A nanobody on ribonuclease P protein component 4 from Methanosarcinaceae

Target, ribonuclease P protein component 4: MSRFKQKGKNLAKELAMERIQRLFELADAEHSSNPARSDAYVSLARKVGMRYLVRFPRELKVRYCKKCGSYLVPGNNCRIRLKGRYIAITCLKCGGIKRYIYHSAIASEPSADKSV
Starting nanobody: EVQLVESGGGLVQAGGSLRLSCAASGRTLSFYIMGWFRQAPGKERTFVARIDSFLDLTYYADSVKGRFTISRDNAKNTVYLQMNSLKPEDTAIYYCAARRVTDRSKKYDYWGQGTQVTVSS

Predicted starting complex, target first:
């Protein structure tokens, strides 16, 4: 496996993640006016993730229902409950529940980023 | 893409309060992890607070926990830092920073110009 093939795969995954984030931005923007299109953007983002073998960060995983594919908006079509050490997200369309372990993080300092 | 502008800094007496704002343009903050950092004179930039994108989970440096509160208003595309019980050691330039939720490096790529906070005794 040459370094060109490895570099191409890394670039493709970076582009896939950018595209995934853009699709979620579109889903969020269209949720009120066209919920079906919003759900379709999520479906496309999931297909991109599968094609390029990238995993969604938890910040995106909580934005859709894994069972029915709906884009989730807190206070609109999902219910969020804090249960001690975890967060329970219930999709109000299908009843699907996802439990997300809530990191009671120590203040681990992120490294200071380089100035631009 | 995203541009950040801090405001609300100033001179305040110890024990006082101040609210910093970070207005974003170019992209919505809904899909960014937002943070506040500060740099005291002659020192390295250090972490202050972070807010998650969807669930608004917050994280604080130990030195500010219980005194500072980070929040966001997605309708105004703005992040806030409410600073209470200010101490002279809180004196610094405060920077708003953003990174995409899809950025696994945890590196903040977008930075504001900073706003000065000076706490006198």
């Amino acid at each position: 496996m040459s370094r060109f093939k490895q570099k191409g795969k890394n670039l493709a995954k970076e582009l896939a993640m950018e595209r995934i984030q853009r699709l979620f931005e579109l889903a969020d923007a269209e949720h009120s006016s066209n919920p079906a299109r919003s759900d379709a953007y999520v479906s496309l983002a999931r297909k991109v993730g599968m094609r390029y073998l990238v995993r969604f960060p938890r910040e995106l995983k909580v934005r859709y229902c894994k069972k029915c594919g709906s884009y989730l908006v807190p206070g609109n079509n999902c219910r969020i409950r804090l249960k001690g050490r975890y967060i329970a997200i219930t999709c109000l369309k299908c009843g699907g529940i996802k439990r997300y372990i809530y990191h009671s993080a120590i203040a681990s300092e992120p490294s200071a980023d380089k100035s631009v | 893409e995203v541009q950040l502008v801090e405001s609300g800094g100033g001179l305040v007496q110890a024990g006082g309060s101040l609210r910093l704002s970070c207005a974003a343009s170019g992209r919505t903050l809904s899909f960014y992890i937002m943070g506040w950092f500060r740099q005291a004179p002659g020192k390295e930039r250090t972490f202050v607070a972070r807010i998650d994108s969807f669930l608004d989970l917050t994280y604080y440096a130990d030195s500010v926990k219980g005194r500072f509160t980070i929040s966001r208003d997605n309708a105004k595309n703005t992040v806030y830092l409410q600073m209470n019980s200010l101490k002279p050691e809180d004196t610094a330039i405060y920077y708003c920073a953003a990174r995409r939720v899809t950025d696994r490096s945890k590196k903040y790529d977008y930075w504001g110009q900073g706003t000065q906070v000076t706490v006198s005794s």

Gln21 lies near the middle of the site, on a helix of the target that also presents Met17, Glu18, Phe24 and Glu25. It offers hydrogen bonds in a neighborhood that is partly acidic and partly greasy. A second helical stretch adds Glu59, Leu60, Val62 and Arg63, while Ile80 and Ile87 lie on nearby strands. The starting nanobody met Gln21 with Phe31 from CDR1 and with Arg100 and Thr102 from CDR3. Its Arg27 formed salt bridges with Glu18 and Glu25, and Phe54 and Leu55 of CDR2 packed against nonpolar parts of the surface.

The structures, contacts and effects on binding described here were all computed, and none was measured. Numbering runs sequentially along each chain as shown. Each design was built on the working design, meaning the best one so far, and compared with it.

Design 1. The mutations were Tyr32→Ile/Phe54→Gln. In CDR1, Tyr32 only grazed the target's Gln21 and Glu25; in CDR2, Phe54 packed against Val62, Arg63 and Pro74. The pair ranked level with the starting nanobody in silico, which remained the working design. The modelled binder shifted on the surface. Ile32 made no lasting contact, whereas Gln54 lay against Glu59 and hydrogen-bonded to Arg63. That polar contact may have offset the lost packing, though the two effects cannot be separated.

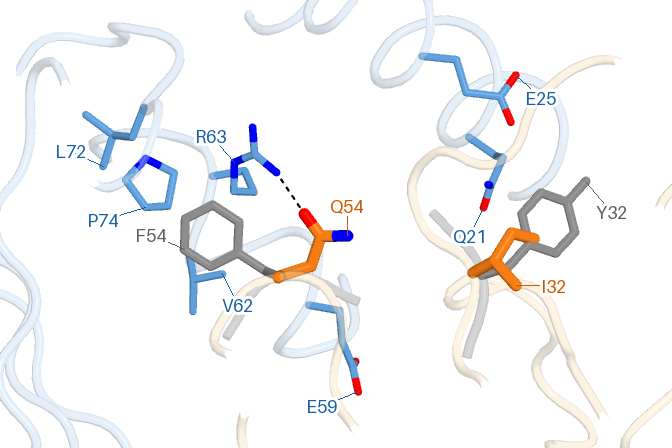
Close-up of Tyr32→Ile/Phe54→Gln near the target's Gln21, Glu25, Glu59, Val62, Arg63 and Pro74, with old side chains in gray, new ones in orange and target residues in blue. Throughout, dashed lines are the polar contacts of just the one model drawn; the text counts only contacts that most of the models share.

Design 2. Phe31→Arg changed a CDR1 residue with many contacts. The backbone of Phe31 hydrogen-bonded to Gln21, and its ring packed among Gln21, Phe24, Glu25, Asp28, Leu60 and Arg63. The mutant underperformed the working design in silico and was set aside. Arg31 did form salt bridges with Glu18 and Glu25, but it gave up Phe24 and Leu60, while the binder's Arg27 lost its own bridge to Glu25. The new charge pairs probably did not repay the lost nonpolar packing.

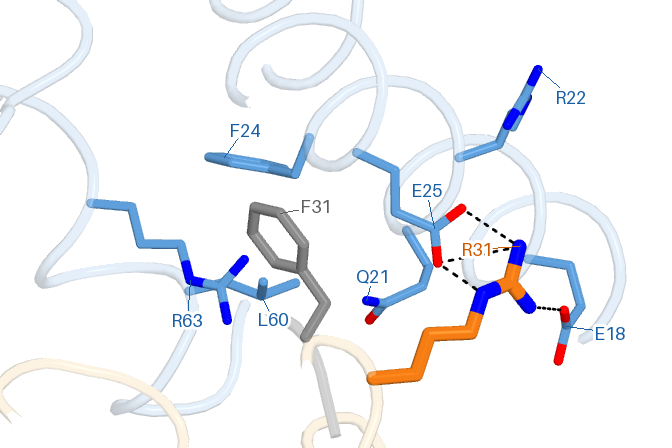
Close-up of Phe31→Arg beside the target's Glu18, Gln21, Phe24, Glu25, Leu60 and Arg63.

Design 3. Tyr32→Phe/Leu57→Asn removed a hydroxyl group in CDR1 and a nonpolar side chain in CDR2. Tyr32 grazed Gln21 and Glu25, and Leu57 packed against the target's Tyr102. This design ranked higher in silico and became the working design, so both mutations were carried forward. Phe32 made the same light touches as before, and Asn57 merely brushed Tyr102. Nearby, Arg27 gained packing against Arg22 and Phe31 reached Tyr71, although Phe31 lost its packing on Gln21. These contacts do not clearly explain the gain, nor do they show which mutation mattered more.

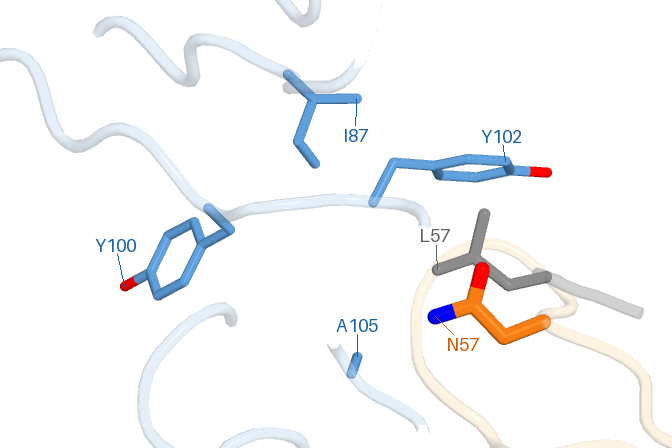
Close-up of Leu57→Asn near the target's Ile87, Tyr100, Tyr102 and Ala105.

Design 4. Val101→Phe enlarged a nonpolar CDR3 residue. Val101 packed on Glu59 and Leu60, and its backbone hydrogen-bonded to Gln21. In silico the mutant ranked lower, leaving the working design unchanged. Phe101 kept Glu59 and Leu60 and added packing on Gln21 and Pro57. However, the backbone hydrogen bonds from positions 101 and 102 to Gln21 both disappeared, as did Arg100's packing there. The larger side chain probably disturbed the loop's hold on Gln21.

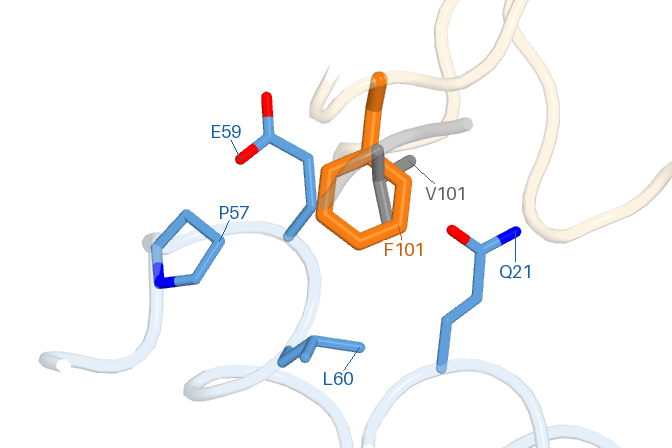
Close-up of Val101→Phe against the target's Gln21, Pro57, Glu59 and Leu60.

Design 5. Arg27→Trp/Asn57→Trp placed an indole in each of two loops. Arg27 in CDR1 formed a salt bridge with Glu25 and packed on Arg22 despite their like charges, while Asn57 in CDR2 brushed Tyr102. The double mutant ranked far lower in silico, and the working design stood. Trp27 had no lasting contact; Trp57 packed on Ile87 and Tyr102. The pose shifted, and Phe31 lost Tyr71. Losing the positive charge beside Glu25 is a likely contributor, but its share is hidden by the second mutation.

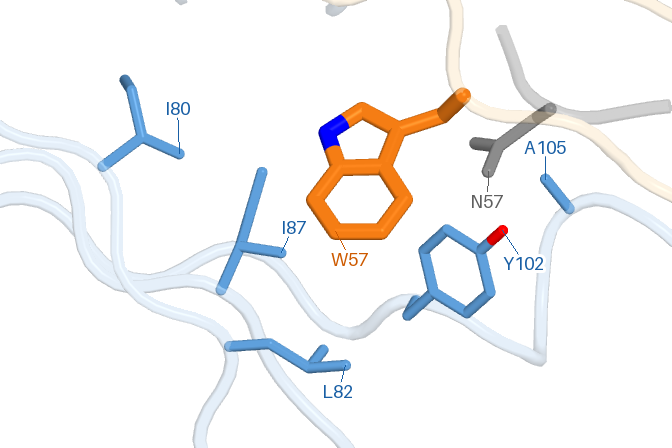
Close-up of Asn57→Trp near the target's Ile80, Leu82, Ile87, Tyr102 and Ala105.

Design 6. Arg100→Lys/Arg104→Lys kept two positive charges in CDR3 while changing the side chains that carried them. Arg100 packed on Glu18 and Gln21; Arg104 formed a salt bridge with Glu14 and packed on Met17. The result was a tie in silico, so the working design was kept. Lys100 formed a salt bridge with Glu18 and still packed on Gln21, whereas Lys104 made no lasting contact. The charge pair at position 100 may have balanced what was lost at 104.

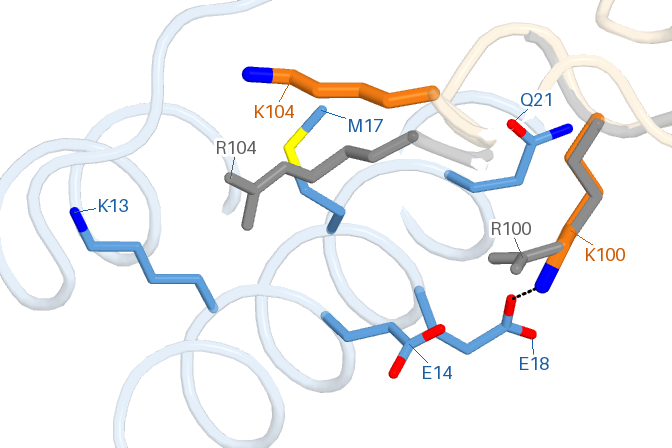
Close-up of Arg100→Lys/Arg104→Lys near the target's Lys13, Glu14, Met17, Glu18 and Gln21.

Design 7. Phe32→Ser/Asn57→Tyr exchanged an aromatic ring for a small polar group in CDR1 and did the reverse in CDR2. Phe32 grazed Gln21 and Glu25, and Asn57 brushed Tyr102. Ranked far lower in silico, the pair was not carried forward. Ser32 lost its light contacts, while the new Tyr57 packed on Ile87 and the target's Tyr102. Elsewhere, Phe31 lost Tyr71 and Val101 lost its backbone hydrogen bond to Gln21. The loss of nonpolar bulk at position 32 may have contributed, but the two mutations cannot be told apart.

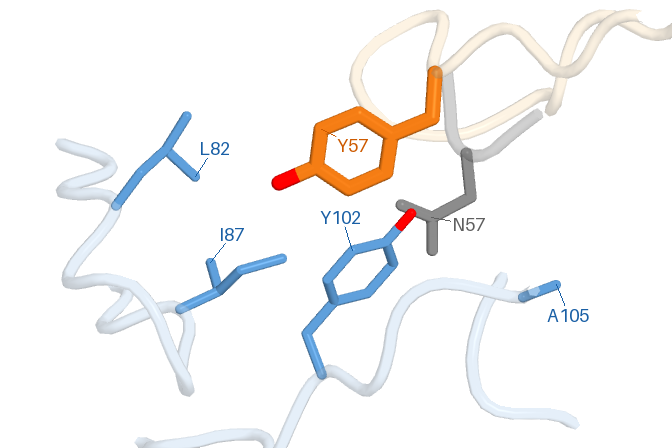
Close-up of Asn57→Tyr near the target's Leu82, Ile87, Tyr102 and Ala105.

Design 8. Phe32→Val tested the same CDR1 position alone, replacing a ring that grazed Gln21 and Glu25 with a smaller nonpolar side chain. It underperformed in silico, and Phe32 stayed. Val32 made no lasting contact, and its neighbors suffered too: Arg27 no longer packed on Arg22, and Phe31 no longer reached Tyr71. The smaller side chain probably supports the surrounding loop less well.

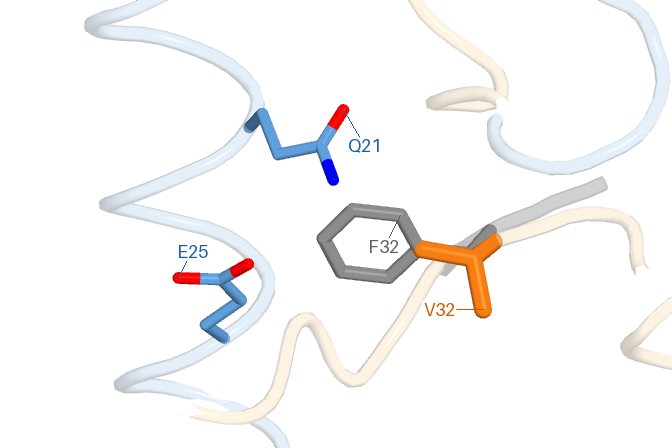
Close-up of Phe32→Val near the target's Gln21 and Glu25.

Design 9. Phe31→Gln/Lys107→Asn made CDR1 more polar and removed a charge from CDR3. Phe31 packed on Phe24, Glu25, Asp28, Leu60, Arg63 and Tyr71, with a backbone hydrogen bond to Gln21; Lys107 barely met Asp113. In silico, the double mutant ranked level with the working design, which was retained. Gln31 kept the backbone bond and packing on Phe24 and Glu25. Its side chain also hydrogen-bonded to Phe24's backbone, Arg63 and Tyr71. Asn107 only brushed Ser111. The added polar contacts may have compensated for the missing ring.

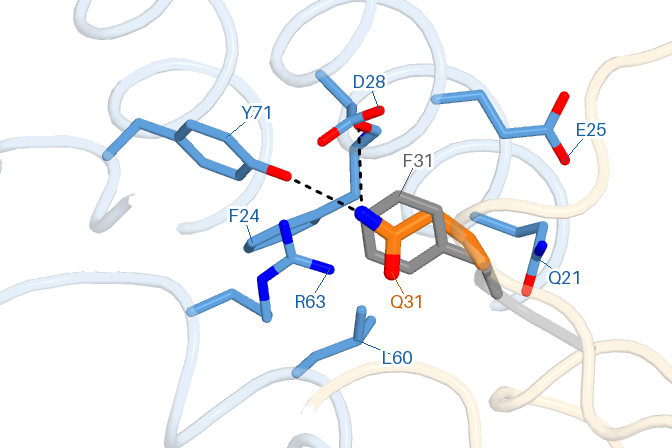
Close-up of Phe31→Gln among the target's Gln21, Phe24, Glu25, Asp28, Leu60, Arg63 and Tyr71.

Design 10. Thr102→Tyr enlarged a compact CDR3 residue. Thr102 hydrogen-bonded to Gln21 through both its backbone and its side chain, and it packed on Met17, Gln21 and Leu60. The mutant ranked lower in silico and was dropped. The binder's Tyr102 packed on Met17, Glu18 and Gln21 and hydrogen-bonded to Glu18, but both hydrogen bonds to Gln21 were gone. The pose also shifted, and Phe31 lost Tyr71. The bulkier ring was probably a poor fit where threonine had sat closely against Gln21.

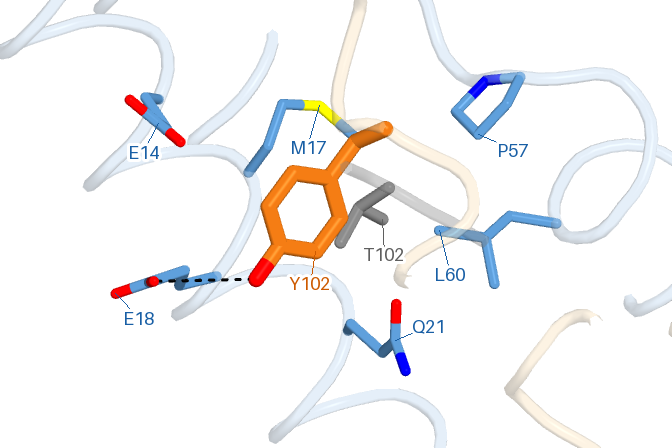
Close-up of Thr102→Tyr near the target's Glu14, Met17, Glu18, Gln21, Pro57 and Leu60.

Design 11. Arg104→Leu replaced a charged CDR3 side chain with a nonpolar one. Arg104 had a salt bridge with Glu14 and packed on Met17. No meaningful difference in rank appeared in silico, so arginine was kept. Leu104 packed on Lys13, Glu14 and Met17. Nonpolar contact, notably with Met17, may have made up for the lost charge pair.

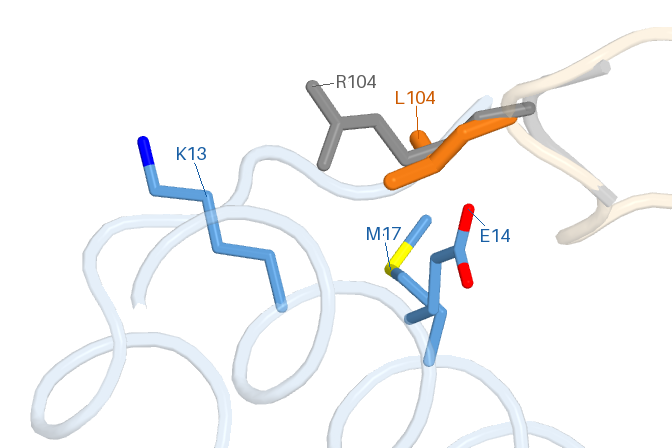
Close-up of Arg104→Leu beside the target's Lys13, Glu14 and Met17.

Design 12. Asn57→Ile/Arg104→Ser combined a nonpolar CDR2 side chain with a short polar one in CDR3. Asn57 brushed Tyr102; Arg104 bridged to Glu14 and packed on Met17. Together they ranked lower in silico, and neither was adopted. Ile57 and Ser104 both lacked lasting contacts. Losing Arg104's interactions may have mattered, yet Lys104 had also lost them in a design that ranked level, so the cause remains open.

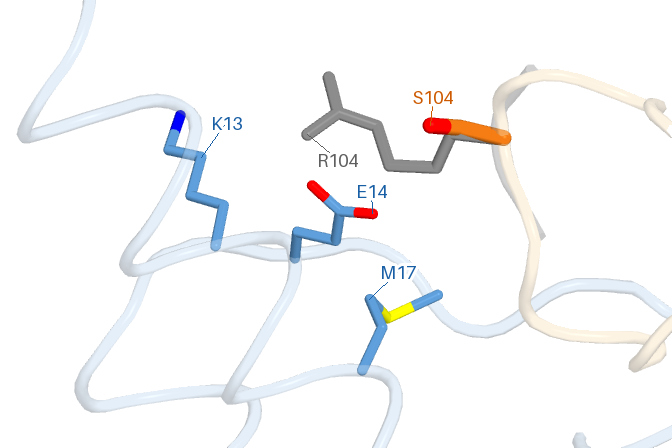
Close-up of Arg104→Ser near the target's Lys13, Glu14 and Met17.

Design 13. Arg50→Gly/Arg100→Ile removed two positive charges, one from CDR2 and one from CDR3. Arg50 had no steady contact with the target, while Arg100 packed on Glu18 and Gln21. The working design outperformed this pair in silico. The binder took up a different pose, in which Gly50 brushed Ala105 and Ile100 packed on Arg58, Glu59 and Val62. Isoleucine cannot pair with Glu18 as a basic residue can, which may have contributed, but Arg50→Gly may have played a part too.

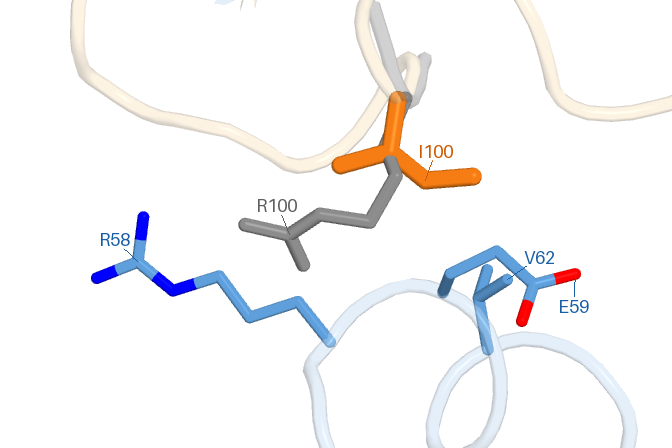
Close-up of Arg100→Ile near the target's Arg58, Glu59 and Val62, with the old binder laid onto the new pose.

Design 14. Tyr59→Met altered the edge of CDR2, where Tyr59 packed on Ile106. The two designs were indistinguishable in rank in silico, and tyrosine stayed. Met59 packed on Pro110 instead. One modest nonpolar contact seems to have replaced another.

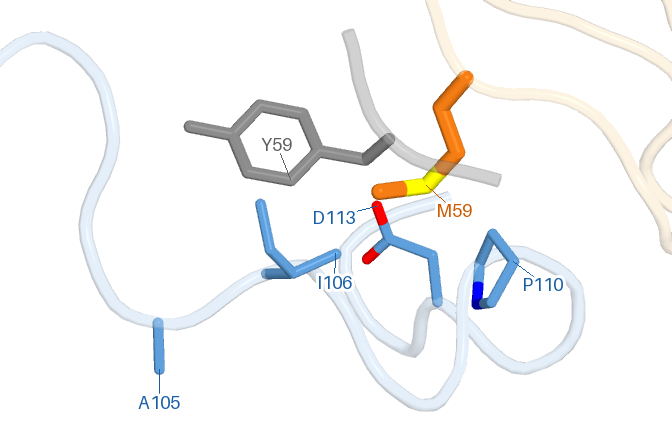
Close-up of Tyr59→Met near the target's Ala105, Ile106, Pro110 and Asp113.

Design 15. Asn57→Val/Arg104→Asn again paired a nonpolar residue in CDR2 with a short polar one in CDR3. Asn57 brushed Tyr102, and Arg104 held Glu14 and Met17. The pair ranked lower in silico and was not kept. Val57 only brushed Ala105, Asn104 had no lasting contact, and the pose shifted. Lost contacts at position 104 may be involved, but the effect of Val57 remains unseparated.

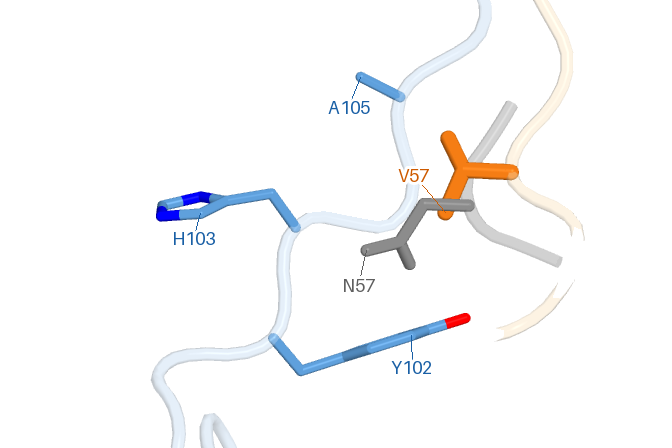
Close-up of Asn57→Val near the target's Tyr102, His103 and Ala105.

Design 16. Ser53→Thr added one methyl group in CDR2, where Ser53 lightly touched Glu59 and Arg63. The mutant outperformed its parent in silico and became the working design, with Thr53 joining Phe32 and Asn57. Thr53 itself kept only a light touch on Glu59. Ser30 gained a hydrogen bond to Asp28, while Phe54 lost packing on Ile89. Because the Ser30 bond had also appeared in designs that ranked level, the contacts leave the gain largely unexplained.

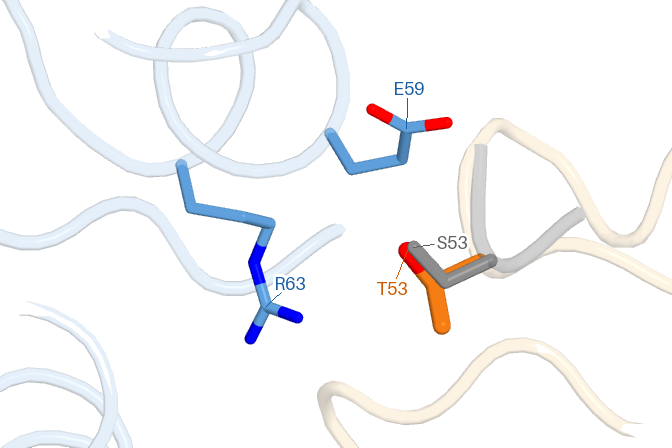
Close-up of Ser53→Thr near the target's Glu59 and Arg63.

Design 17. Arg27→Ile put a nonpolar side chain where a CDR1 arginine formed a salt bridge with Glu25 and packed on Arg22. Alone, this mutation ranked far lower in silico, and Arg27 was retained. Ile27 made no lasting contact. Phe31 also lost Tyr71, Leu55 lost Ile80, and Ser30 exchanged its bond to Asp28 for a backbone hydrogen bond to Arg63. An uncharged side chain cannot replace the salt bridge to Glu25, which is probably the main deficit.

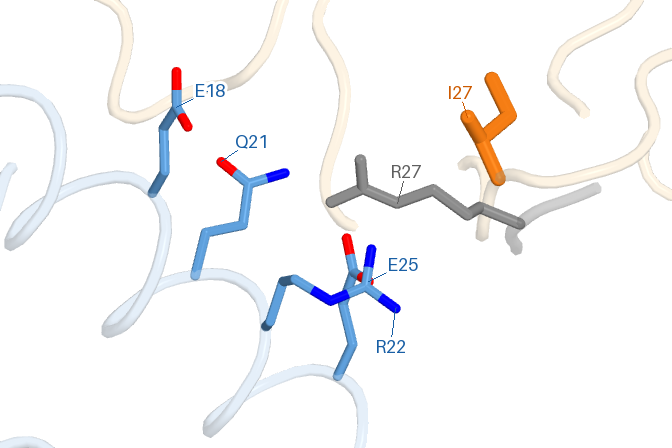
Close-up of Arg27→Ile near the target's Glu18, Gln21, Arg22 and Glu25.

Design 18. Ser30→Asp/Phe54→Met changed CDR1 and CDR2 together. Ser30 hydrogen-bonded to Asp28, and Phe54 packed on Arg58, Val62, Ile87 and Tyr100. The pair ranked far lower in silico, so the working design stood. In a different pose, Asp30 packed on Pro74, and Met54 on Pro74 and Ile80. A negative charge introduced near Asp28 may have disfavored the original pose, though the contribution of Met54 is unknown.

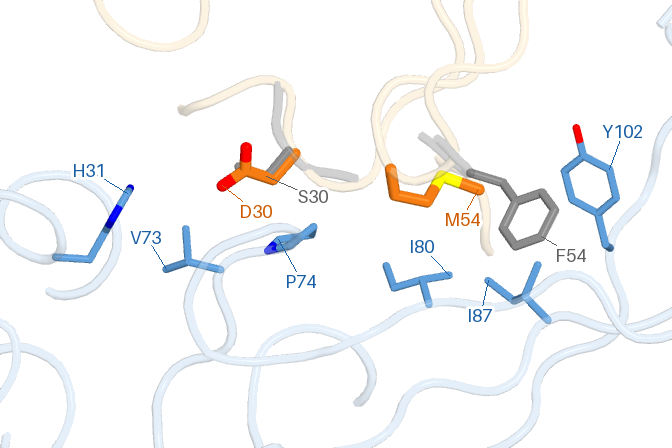
Close-up of Ser30→Asp/Phe54→Met near the target's His31, Val73, Pro74, Ile80, Ile87 and Tyr102, with the old binder laid onto the new pose.

The best design was therefore the one carrying Tyr32→Phe, Leu57→Asn and Ser53→Thr. It ranked far higher in silico than the starting nanobody.

Final nanobody: EVQLVESGGGLVQAGGSLRLSCAASGRTLSFFIMGWFRQAPGKERTFVARIDTFLDNTYYADSVKGRFTISRDNAKNTVYLQMNSLKPEDTAIYYCAARRVTDRSKKYDYWGQGTQVTVSS

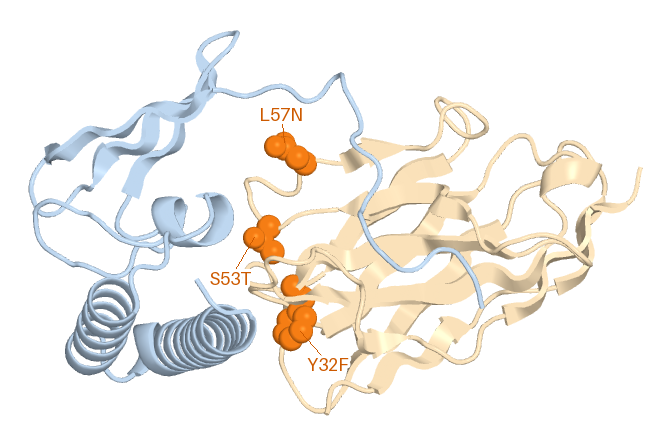
The whole final complex, with the target in pale blue, the binder in pale orange and the side chains that differ from the start as orange spheres.

For this target, the predictions favor a positive charge at binder position 27, facing Glu25: isoleucine there ranked far lower alone, as did tryptophan alongside another mutation. Position 32 favors phenylalanine over valine, although it scarcely touches the target. Position 31 favors phenylalanine, with glutamine a possible polar alternative; arginine is best avoided.

Around Gln21, compact residues are favored: valine at 101 and threonine at 102, since larger aromatics ranked lower at both. Position 100 appears to suit a basic side chain near Glu18. Position 104 tolerates arginine or leucine, and probably lysine, while short polar residues are doubtful because they were tried only in pairs.

In CDR2, threonine is favored at 53. Asparagine at 57 belongs to the best design, and its replacements all ranked lower, but always with a partner mutation. Phe54 and Leu55 supply nonpolar contacts toward Val62, Ile80 and Ile87; the need for phenylalanine at 54 is unsettled, and Leu55 was never varied. Position 59 accepts tyrosine or methionine. An acidic residue at 30, close to Asp28, is a risk to avoid, though it too was tested only in combination.